User: How can an antibody grip a site that mixes a proline-rich loop, several arginines, acidic side chains and hydrophobic patches? The target is the bacterial quinol monooxygenase YgiN.

Target sequence: MKDETKSSGVATTPSPGPTPDPAPSPGEHPHRGVRVSGRDGAEGPKAFYIHIEALPGKEDQVVRMLEDILGCVEEEPATGPWYAVRYSQTTFGIFEVFPDLAGRQAHVEGGGGDIFRDVERMNALLAYPAHVHRLDVLMSKEVFARR

Starting Fv: VH: QVQLQQSGAELVKPGASVKLSCKASGYDITEEAIYWVKQRPGQGLEWIGEIIEDLLYKNFNEKFKSKATLTVDKSSSTAYMQLSSLTSEDSAVYYCTRGEYFDYWGQGTLVTVSA VL: DIQMTQSPASLSVSVGETVTITCRASENINKELAWYQQKQGKSPQLLVYAASNLADGVPSRFSGSGSGTQYSLKINSLQSEDFGSYYCQHSVYFPLTFGGGTKLEIK

Co-folded model of the target and the binder:
């Protein structure tokens, strides 16, 4: 199993160390769907990093969920860049950037946010709550301008 | 510095509703989860539910889902919990607390339901 | 619901003694466990988060440990201000649940 250490970049609350412990065994009890860490600092560009751990056997459905989110994001003028990434067979992430808090709030209010607020769906697909990290963007470089 | 200031004690009749407040200072109330916790004498602590305003997220202990309503008013930096259809089982101290690990707590609000 | 079983339920000890309080979860909670202190008539206060991390301002005589289903809070060289009730709490499953508490009294 590859060590998928969650980025510990801008944790602003008491938080666990950079390497999370092994996942708890799937149980009969629902998880909270989403957990959140970090705080917003100064004005400027904002981001989310979202750590996503799929239940074994649900990986393809998580990819479809990510495709659904992309469909919502493509209609959001203030969301971008946006990346859905795969770190291992069951570990995924989203890194997404916004020009300011208002842009990030519009994203939260959009269809992608509705998907994460669906706690039943999150329990059906994910071994843990999706871990949303609030981030300030300190610096960036664009390396490709067309697709 | 972070503080959570809760409203004063309530004496209410069975069947009524009560709205408890939790005023936050020292941080942006919308960024941290606000949790509500019930404590009856001799019965320990029970988690009621949570609200994360800037994610438009709420969730509840099933035991309290029809009992409690959670809101946040950003302009007054105040979280609210309304308890409905009160019974004597609802007599307790209610706390608000914040953050991933409950790092700050309000002082508690005593609710007494008396026929 | 995840059952959080604390022991002992109460303990009578003298200042200067070392105390260990245990908390057992009915299922693996992967170190998503916190400890709180509640003094008589006051709200709870965070002592330990994520099983072993000391909250800001908490004296180093407190320490947390454990993994899986078994967790402990240790208080070295007990001080007079340490008397009160102690609760563990898990945060990975719904509902979030607390242990039944441990009352620490002066002998």
């Amino acid at each position: 199993m590859k060590d998928e250490t969650k980025s510990s970049g801008v944790a602003t609350t008491p938080s666990p160390g950079p390497t999370p412990d092994p996942a708890p065994s799937p149980g009969e009890h629902p998880h909270r769907g989403v957990r959140v860490s970090g705080r917003d600092g100064a004005e400027g560009p904002k981001a989310f990093y979202i750590h996503i751990e799929a239940l074994p056997g649900k990986e393809d459905q998580v990819v479809r969920m990510l495709e659904d989110i992309l469909g919502c994001v493509e209609e959001e003028p203030a969301t971008g860049p946006w990346y859905a990434v795969r770190y291992s067979q069951t570990t995924f992430g989203i890194f997404e950037v916004f020009p300011d808090l208002a842009g990030r709030q519009a994203h939260v209010e959009g269809g992608g946010g509705d998907i994460f607020r669906d706690v039943e769906r999150m329990n059906a697909l994910l071994a843990y709550p999706a871990h949303v990290h609030r981030l300030d963007v300190l610096m960036s470089k664009e390396v490709f301008a067309r697709r | 510095q972070v503080q959570l200031q809760q409203s004063g004690a309530e004496l209410v009749k069975p069947g009524a509703s009560v709205k408890l407040s939790c005023k936050a200072s020292g941080y942006d109330i919308t960024e941290e989860a606000i949790y509500w916790v019930k404590q009856r004498p001799g019965q320990g602590l029970e988690w009621i539910g949570e609200i994360i305003e800037d994610l438009l997220y709420k969730n509840f202990n099933e035991k309290f889902k029809s009992k409690a309503t959670l809101t946040v008013d950003k302009s007054s930096s105040t979280a609210y919990m309304q308890l409905s259809s009160l019974t004597s089982e609802d007599s307790a101290v209610y706390y608000c607390t914040r953050g991933e690990y409950f790092d700050y707590w309000g002082q508690g609000t005593l609710v007494t339901v008396s026929a | 619901d995840i059952q959080m079983t604390q022991s002992p339920a109460s303990l009578s000890v003298s200042v200067g003694e070392t105390v260990t309080i245990t908390c057992r979860a009915s299922e693996n909670i992967n170190k998503e466990l916190a400890w709180y202190q509640q003094k008589q008539g006051k709200s709870p206060q965070l002592l330990v988060y994520a099983a072993s991390n000391l909250a800001d301002g908490v004296p180093s005589r407190f320490s947390g440990s454990g993994s899986g289903t078994q967790y402990s809070l240790k208080i070295n060289s007990l001080q007079s201000e340490d008397f009160g009730s102690y609760y563990c709490q898990h945060s990975v499953y719904f509902p979030l649940t607390f242990g039944g508490g441990t009352k620490l009294e002066i002998k």

Model: It has to balance charge against shape, since burying a charged group is costly without a polar partner. All structures and binding effects here are computed, with each outcome reflecting how a prediction rates the interface, and none is measured. Numbering is sequential along each chain, and binder residues are labelled heavy or light.

User: Characterise the first candidate, heavy Leu55→Arg with heavy Tyr57→His.

Model: Predicted binding is greatly impaired, so the starting design remains the parent sequence. There, heavy Leu55 rests against target Val36 and Phe48, while heavy Tyr57 hydrogen-bonds to the backbone of target Arg32. The candidate cannot be placed reliably. A charge may suit that hydrophobic patch poorly, but either substitution could be responsible.

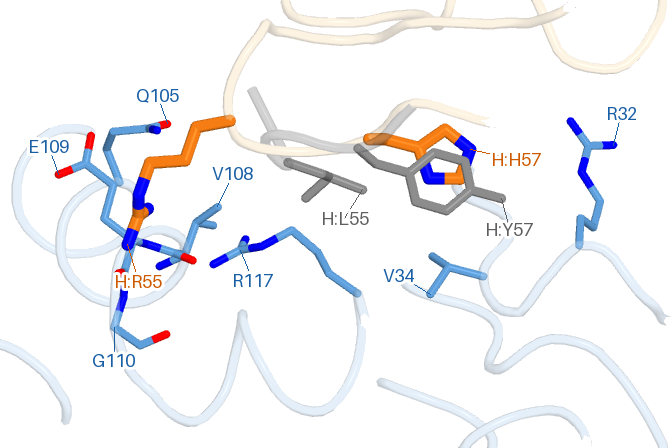
Heavy Leu55→Arg and Tyr57→His are laid onto the parent's pose near target Arg32, Val108 and Arg117, with old side chains gray, new ones orange and target residues blue. These views use one predicted model apiece and draw its polar contacts as dashes; the text counts only contacts that most of the models share.

User: Does the heavy Leu55→Ile candidate hold the target more tightly than the parent sequence?

Model: No, predicted binding is essentially unchanged, and leucine stays. In a shifted pose, isoleucine loses target Phe48 but keeps the contact with Val36 and the backbone hydrogen bond to Arg117, which may be enough.

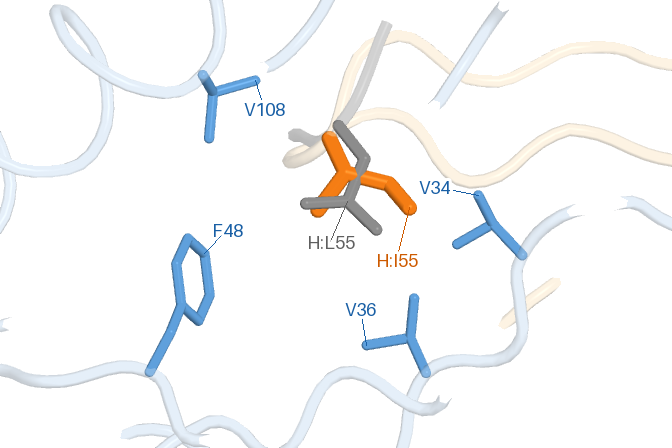
Heavy Leu55→Ile is shown with target Val34, Val36, Phe48 and Val108.

User: What's the verdict on light Val92→Ala with light Tyr93→Arg?

Model: Favourable: modelled binding improves, and this becomes the parent sequence. Light Val92 only grazes the target, and alanine makes no lasting contact. Light Tyr93 lies against target His29, whereas arginine reaches His31 as well. Its long, flexible side chain may follow this loop better, though the two substitutions' effects cannot be separated.

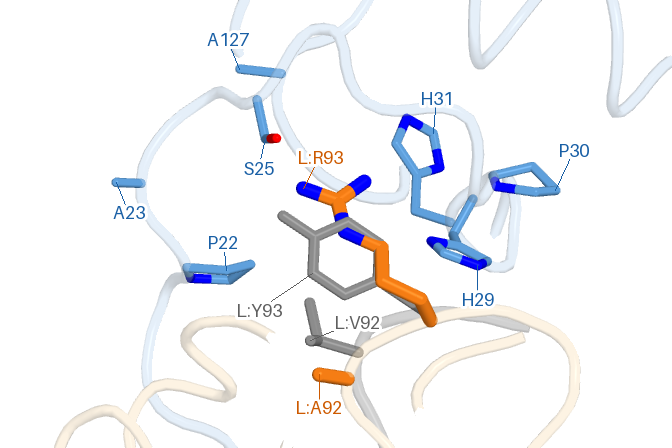
Light Val92→Ala and Tyr93→Arg appear beside target Ser25, His29, Pro30 and His31.

User: Quick question: does heavy Glu31→Lys improve binding?

Model: No, computed binding stays about the same, so glutamate remains. Lysine replaces a like-charge pairing and a hydrogen bond at target Asp40 with a salt bridge, but sits near target Arg104 and Arg134. Attraction and repulsion plausibly cancel.

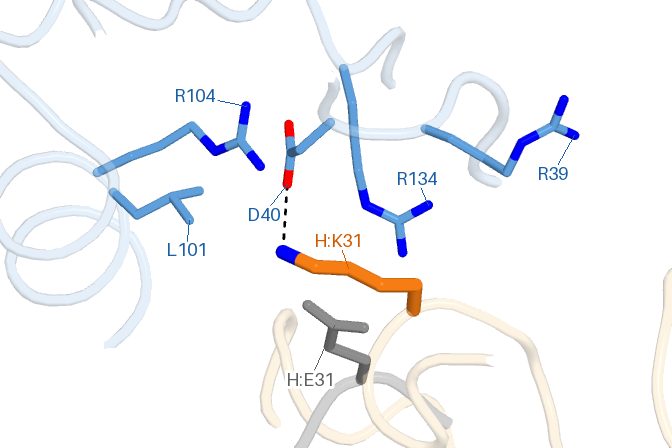
Heavy Glu31→Lys is shown among target Arg39, Asp40, Arg104 and Arg134.

User: Does heavy Tyr35→Asn with light Leu96→Tyr bind more tightly than the parent sequence does?

Model: No, less tightly in the prediction, and neither is kept. Both original residues brush target Arg32. The new tyrosine hydrogen-bonds to it, while asparagine loses touch. The pose shifts and gains contacts elsewhere, but heavy Glu32 loses its salt bridge to target Arg39, and light Phe94 its backbone hydrogen bond to target Pro30. The losses may outweigh the gains.

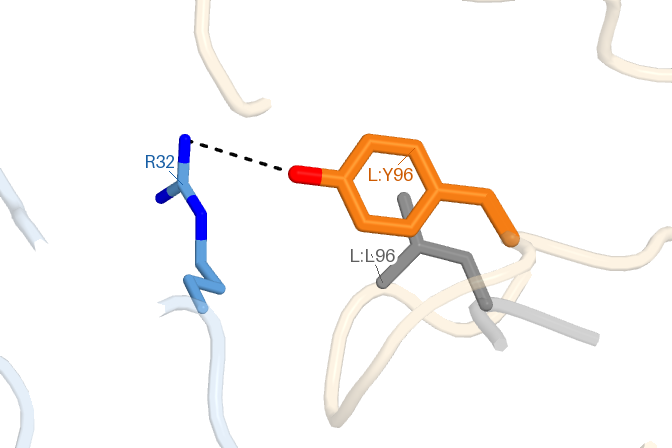
Light Leu96→Tyr is shown beside target Arg32.

User: I'm worried heavy Tyr35→Glu might wreck binding. Should I be?

Model: Yes, binding is predicted to worsen, so tyrosine stays. An acid near target Arg32 sounds attractive, but glutamate only skims it, as tyrosine does, and forms no salt bridge. The pose moves, and the contacts don't explain the decline.

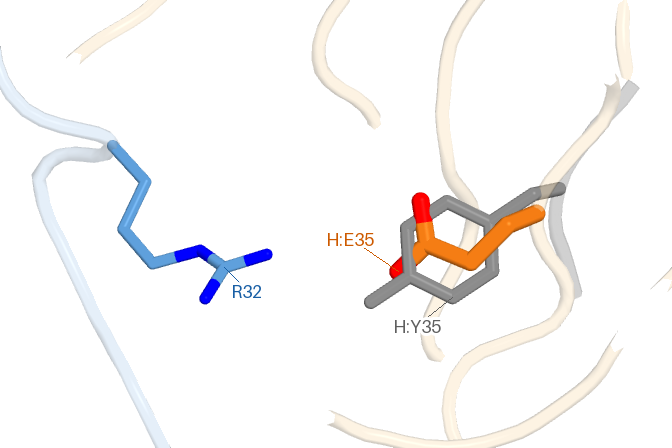
Heavy Tyr35→Glu appears next to target Arg32.

User: Characterise the outcome of light Glu32→Asn.

Model: Modelled binding is severely impaired, and glutamate is retained. It has no stable target contact in the parent sequence, and asparagine merely grazes target Asp21 and Pro22 in a shifted pose. Light Glu32 does pair with target Arg35 in the starting design, so its charge may matter, but that is tentative.

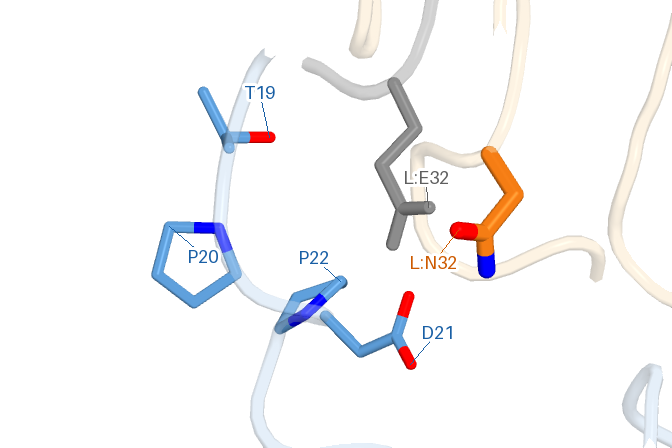
Light Glu32→Asn is shown with target Thr19, Pro20, Asp21 and Pro22.

User: Does the heavy Glu50→Asp candidate grip the target more tightly?

Model: No, predicted binding is essentially unchanged, and the parent sequence stands. The shorter acid keeps the salt bridge to target Arg32 as the pose adjusts, suggesting some freedom in side-chain length.

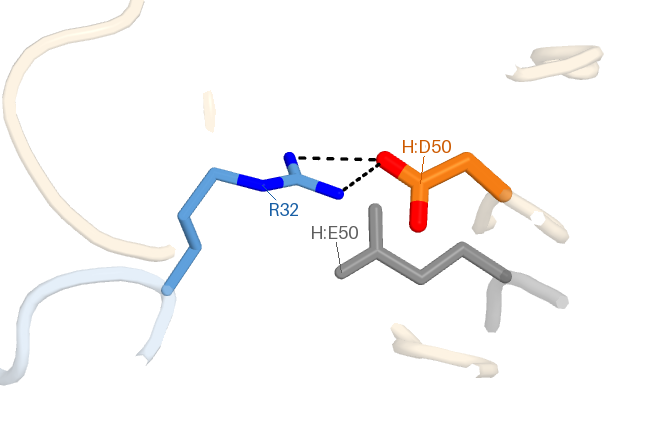
Heavy Glu50→Asp is drawn beside target Arg32.

User: What's the verdict on heavy Tyr57→Gly with light Phe94→Met?

Model: Unfavourable, with much weaker predicted binding, so both are dropped. Methionine preserves phenylalanine's contacts with target Pro30, His31 and Arg32. Glycine loses tyrosine's hydrogen bond to the target Arg32 backbone and may loosen CDR-H2. That points towards the heavy substitution, although neither is tested alone.

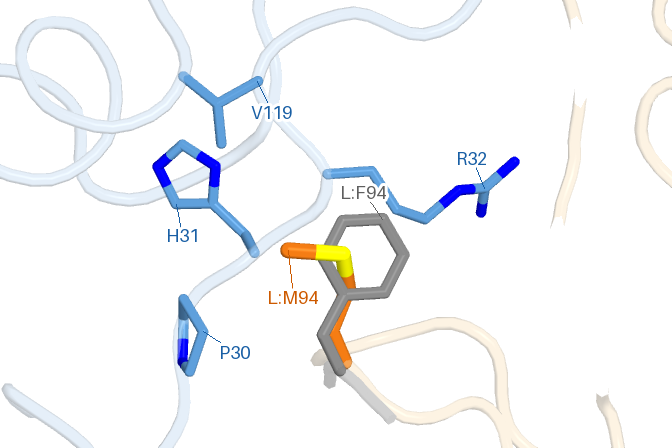
Light Phe94→Met is shown with target Pro30, His31, Arg32 and Val119.

User: Quick question: does light Phe94→Arg make it bind better?

Model: Yes, computed binding goes up, and this becomes the parent sequence. Arginine keeps the backbone hydrogen bond with target Pro30 but gives up packing against Pro30 and His31. It still lies against target Arg32, despite their like charges. In the shifted pose, heavy Tyr35 gains a hydrogen bond to that target arginine. However, this bond also appears in candidates that don't improve, so the contacts leave the gain largely unexplained.

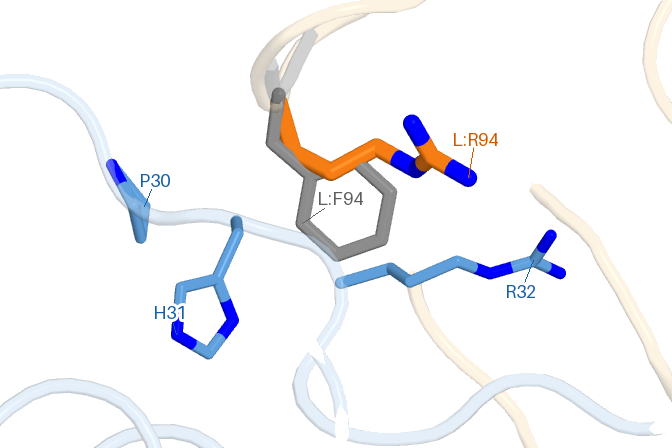
Light Phe94→Arg appears alongside target Pro30, His31 and Arg32.

User: Does heavy Ile52→Tyr bind more tightly than this parent sequence does?

Model: No, it is expected to bind far less tightly, so isoleucine stays. Heavy Ile52 nestles against target Val36, while the tyrosine candidate has no dependable pose. The larger ring may not fit against this strand.

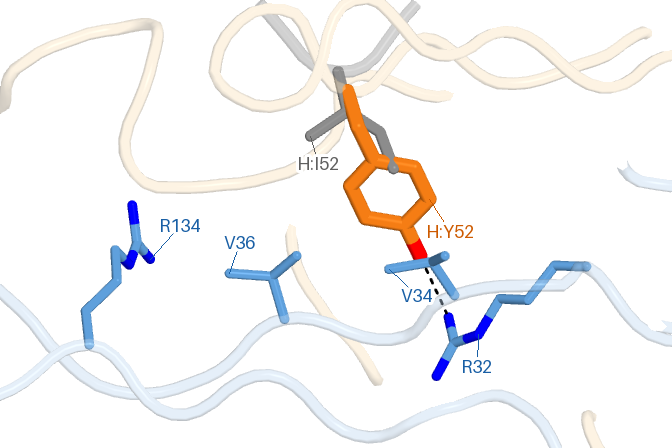
Heavy Ile52→Tyr is shown with target Arg32, Val34, Val36 and Arg134.

User: Should I worry about heavy Asp54→Glu with heavy Leu55→Ala?

Model: Yes, binding is predicted to worsen sharply, and neither carries forward. In the parent sequence, heavy Asp54 forms a salt bridge with target Arg134, and heavy Leu55 covers target Val36. No trustworthy pose emerges for the pair. The longer acid could misplace its charge, or alanine could leave a gap.

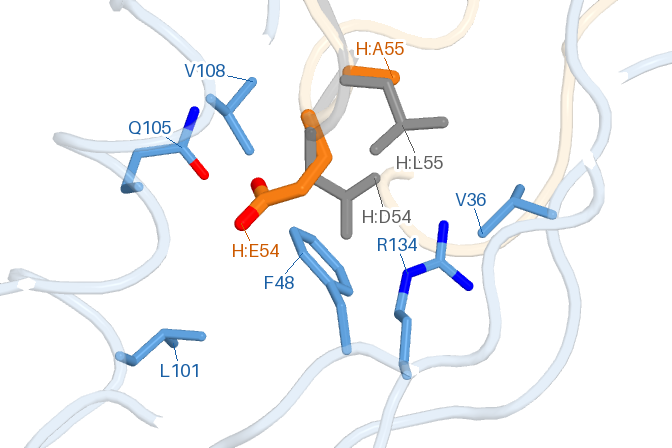
Heavy Asp54→Glu and Leu55→Ala are laid onto the parent's pose near target Val36, Phe48 and Arg134.

User: Characterise light Asn30→Gln with light Ala92→Gly.

Model: Predicted binding is about unchanged, so the parent sequence stays. Asparagine's hydrogen bond to the target Ala23 backbone gives way to glutamine resting on target Pro24, while glycine loses only alanine's faint touch on target His31. This looks like an even trade.

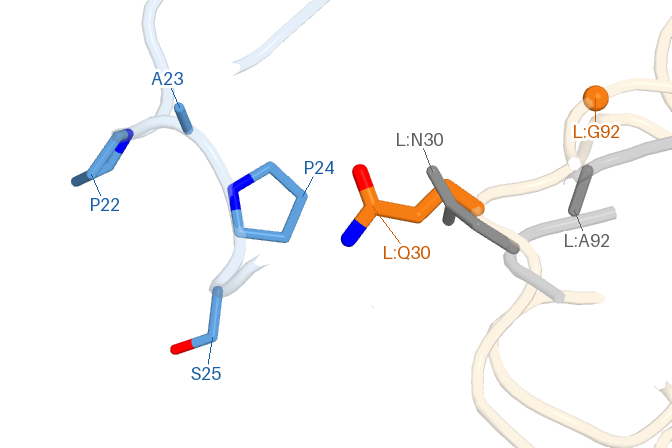
Light Asn30→Gln and Ala92→Gly appear with target Pro22, Ala23, Pro24 and Ser25.

User: Is the heavy Leu56→Tyr candidate a tighter binder than the parent sequence?

Model: No, modelled binding is far weaker, and leucine is kept. It fits against target Val108, Glu109 and Arg117, all in helices. With tyrosine the complex cannot be modelled confidently, perhaps because the rigid ring crowds that surface.

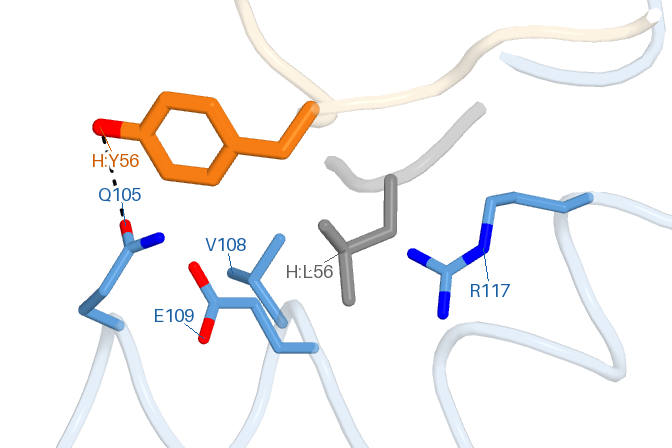
Heavy Leu56→Tyr is shown with target Gln105, Val108, Glu109 and Arg117.

User: What's the verdict on heavy Leu55→Val?

Model: Unfavourable, with far weaker predicted binding, so leucine remains. It contacts target Val36 and hydrogen-bonds through its backbone to target Arg117, whereas valine yields no reliable pose. Since isoleucine is tolerated in an earlier parent sequence, valine's shorter reach is a likelier cause than its branching.

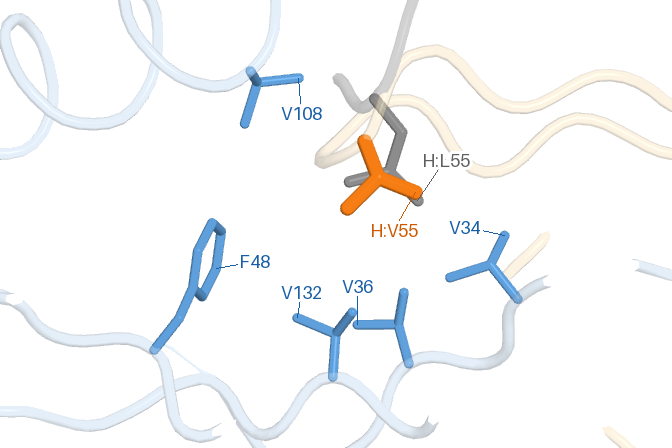
Heavy Leu55→Val is drawn among target Val34, Val36, Phe48 and Val108.

User: Which design is best overall, and what does this target want from a binder?

Model: The best carries light Val92→Ala, Tyr93→Arg and Phe94→Arg, all in CDR-L3. It is predicted to bind far better than the starting design, with a confidently modelled interface.

Final sequence: VH: QVQLQQSGAELVKPGASVKLSCKASGYDITEEAIYWVKQRPGQGLEWIGEIIEDLLYKNFNEKFKSKATLTVDKSSSTAYMQLSSLTSEDSAVYYCTRGEYFDYWGQGTLVTVSA VL: DIQMTQSPASLSVSVGETVTITCRASENINKELAWYQQKQGKSPQLLVYAASNLADGVPSRFSGSGSGTQYSLKINSLQSEDFGSYYCQHSARRPLTFGGGTKLEIK

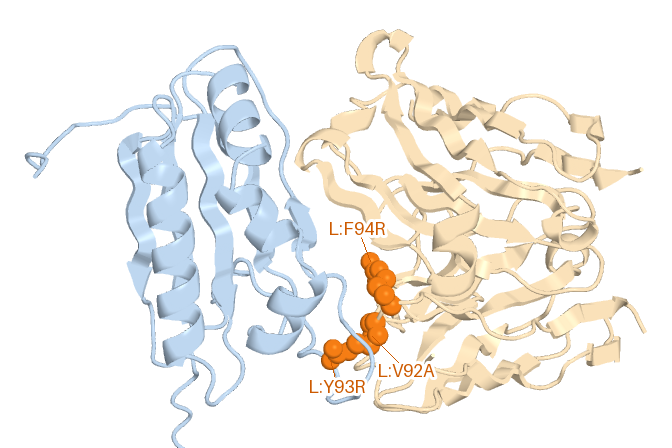
The whole final complex is shown with the target pale blue, the binder pale orange and side chains that differ from the start as orange spheres.

The predictions favour arginine at light 94 and, together with light Ala92, at light 93. These follow the target loop from Ser25 to Arg32, where light Arg93 hydrogen-bonds to the backbone. Target Arg32 is met by heavy Tyr35, heavy Tyr57 and either acid at heavy 50. Heavy Asp54 and heavy Glu100 pair with target Arg134 and Arg35 respectively, though neither is tested alone.

Against the target's strand and helices, the predictions favour medium-sized aliphatic side chains: isoleucine at heavy 52, leucine or isoleucine at heavy 55, and leucine at heavy 56. They argue against tyrosine at heavy 52 or 56, shortening heavy 55, and replacing heavy Tyr35 or light Glu32, however modest those last residues' contacts can look.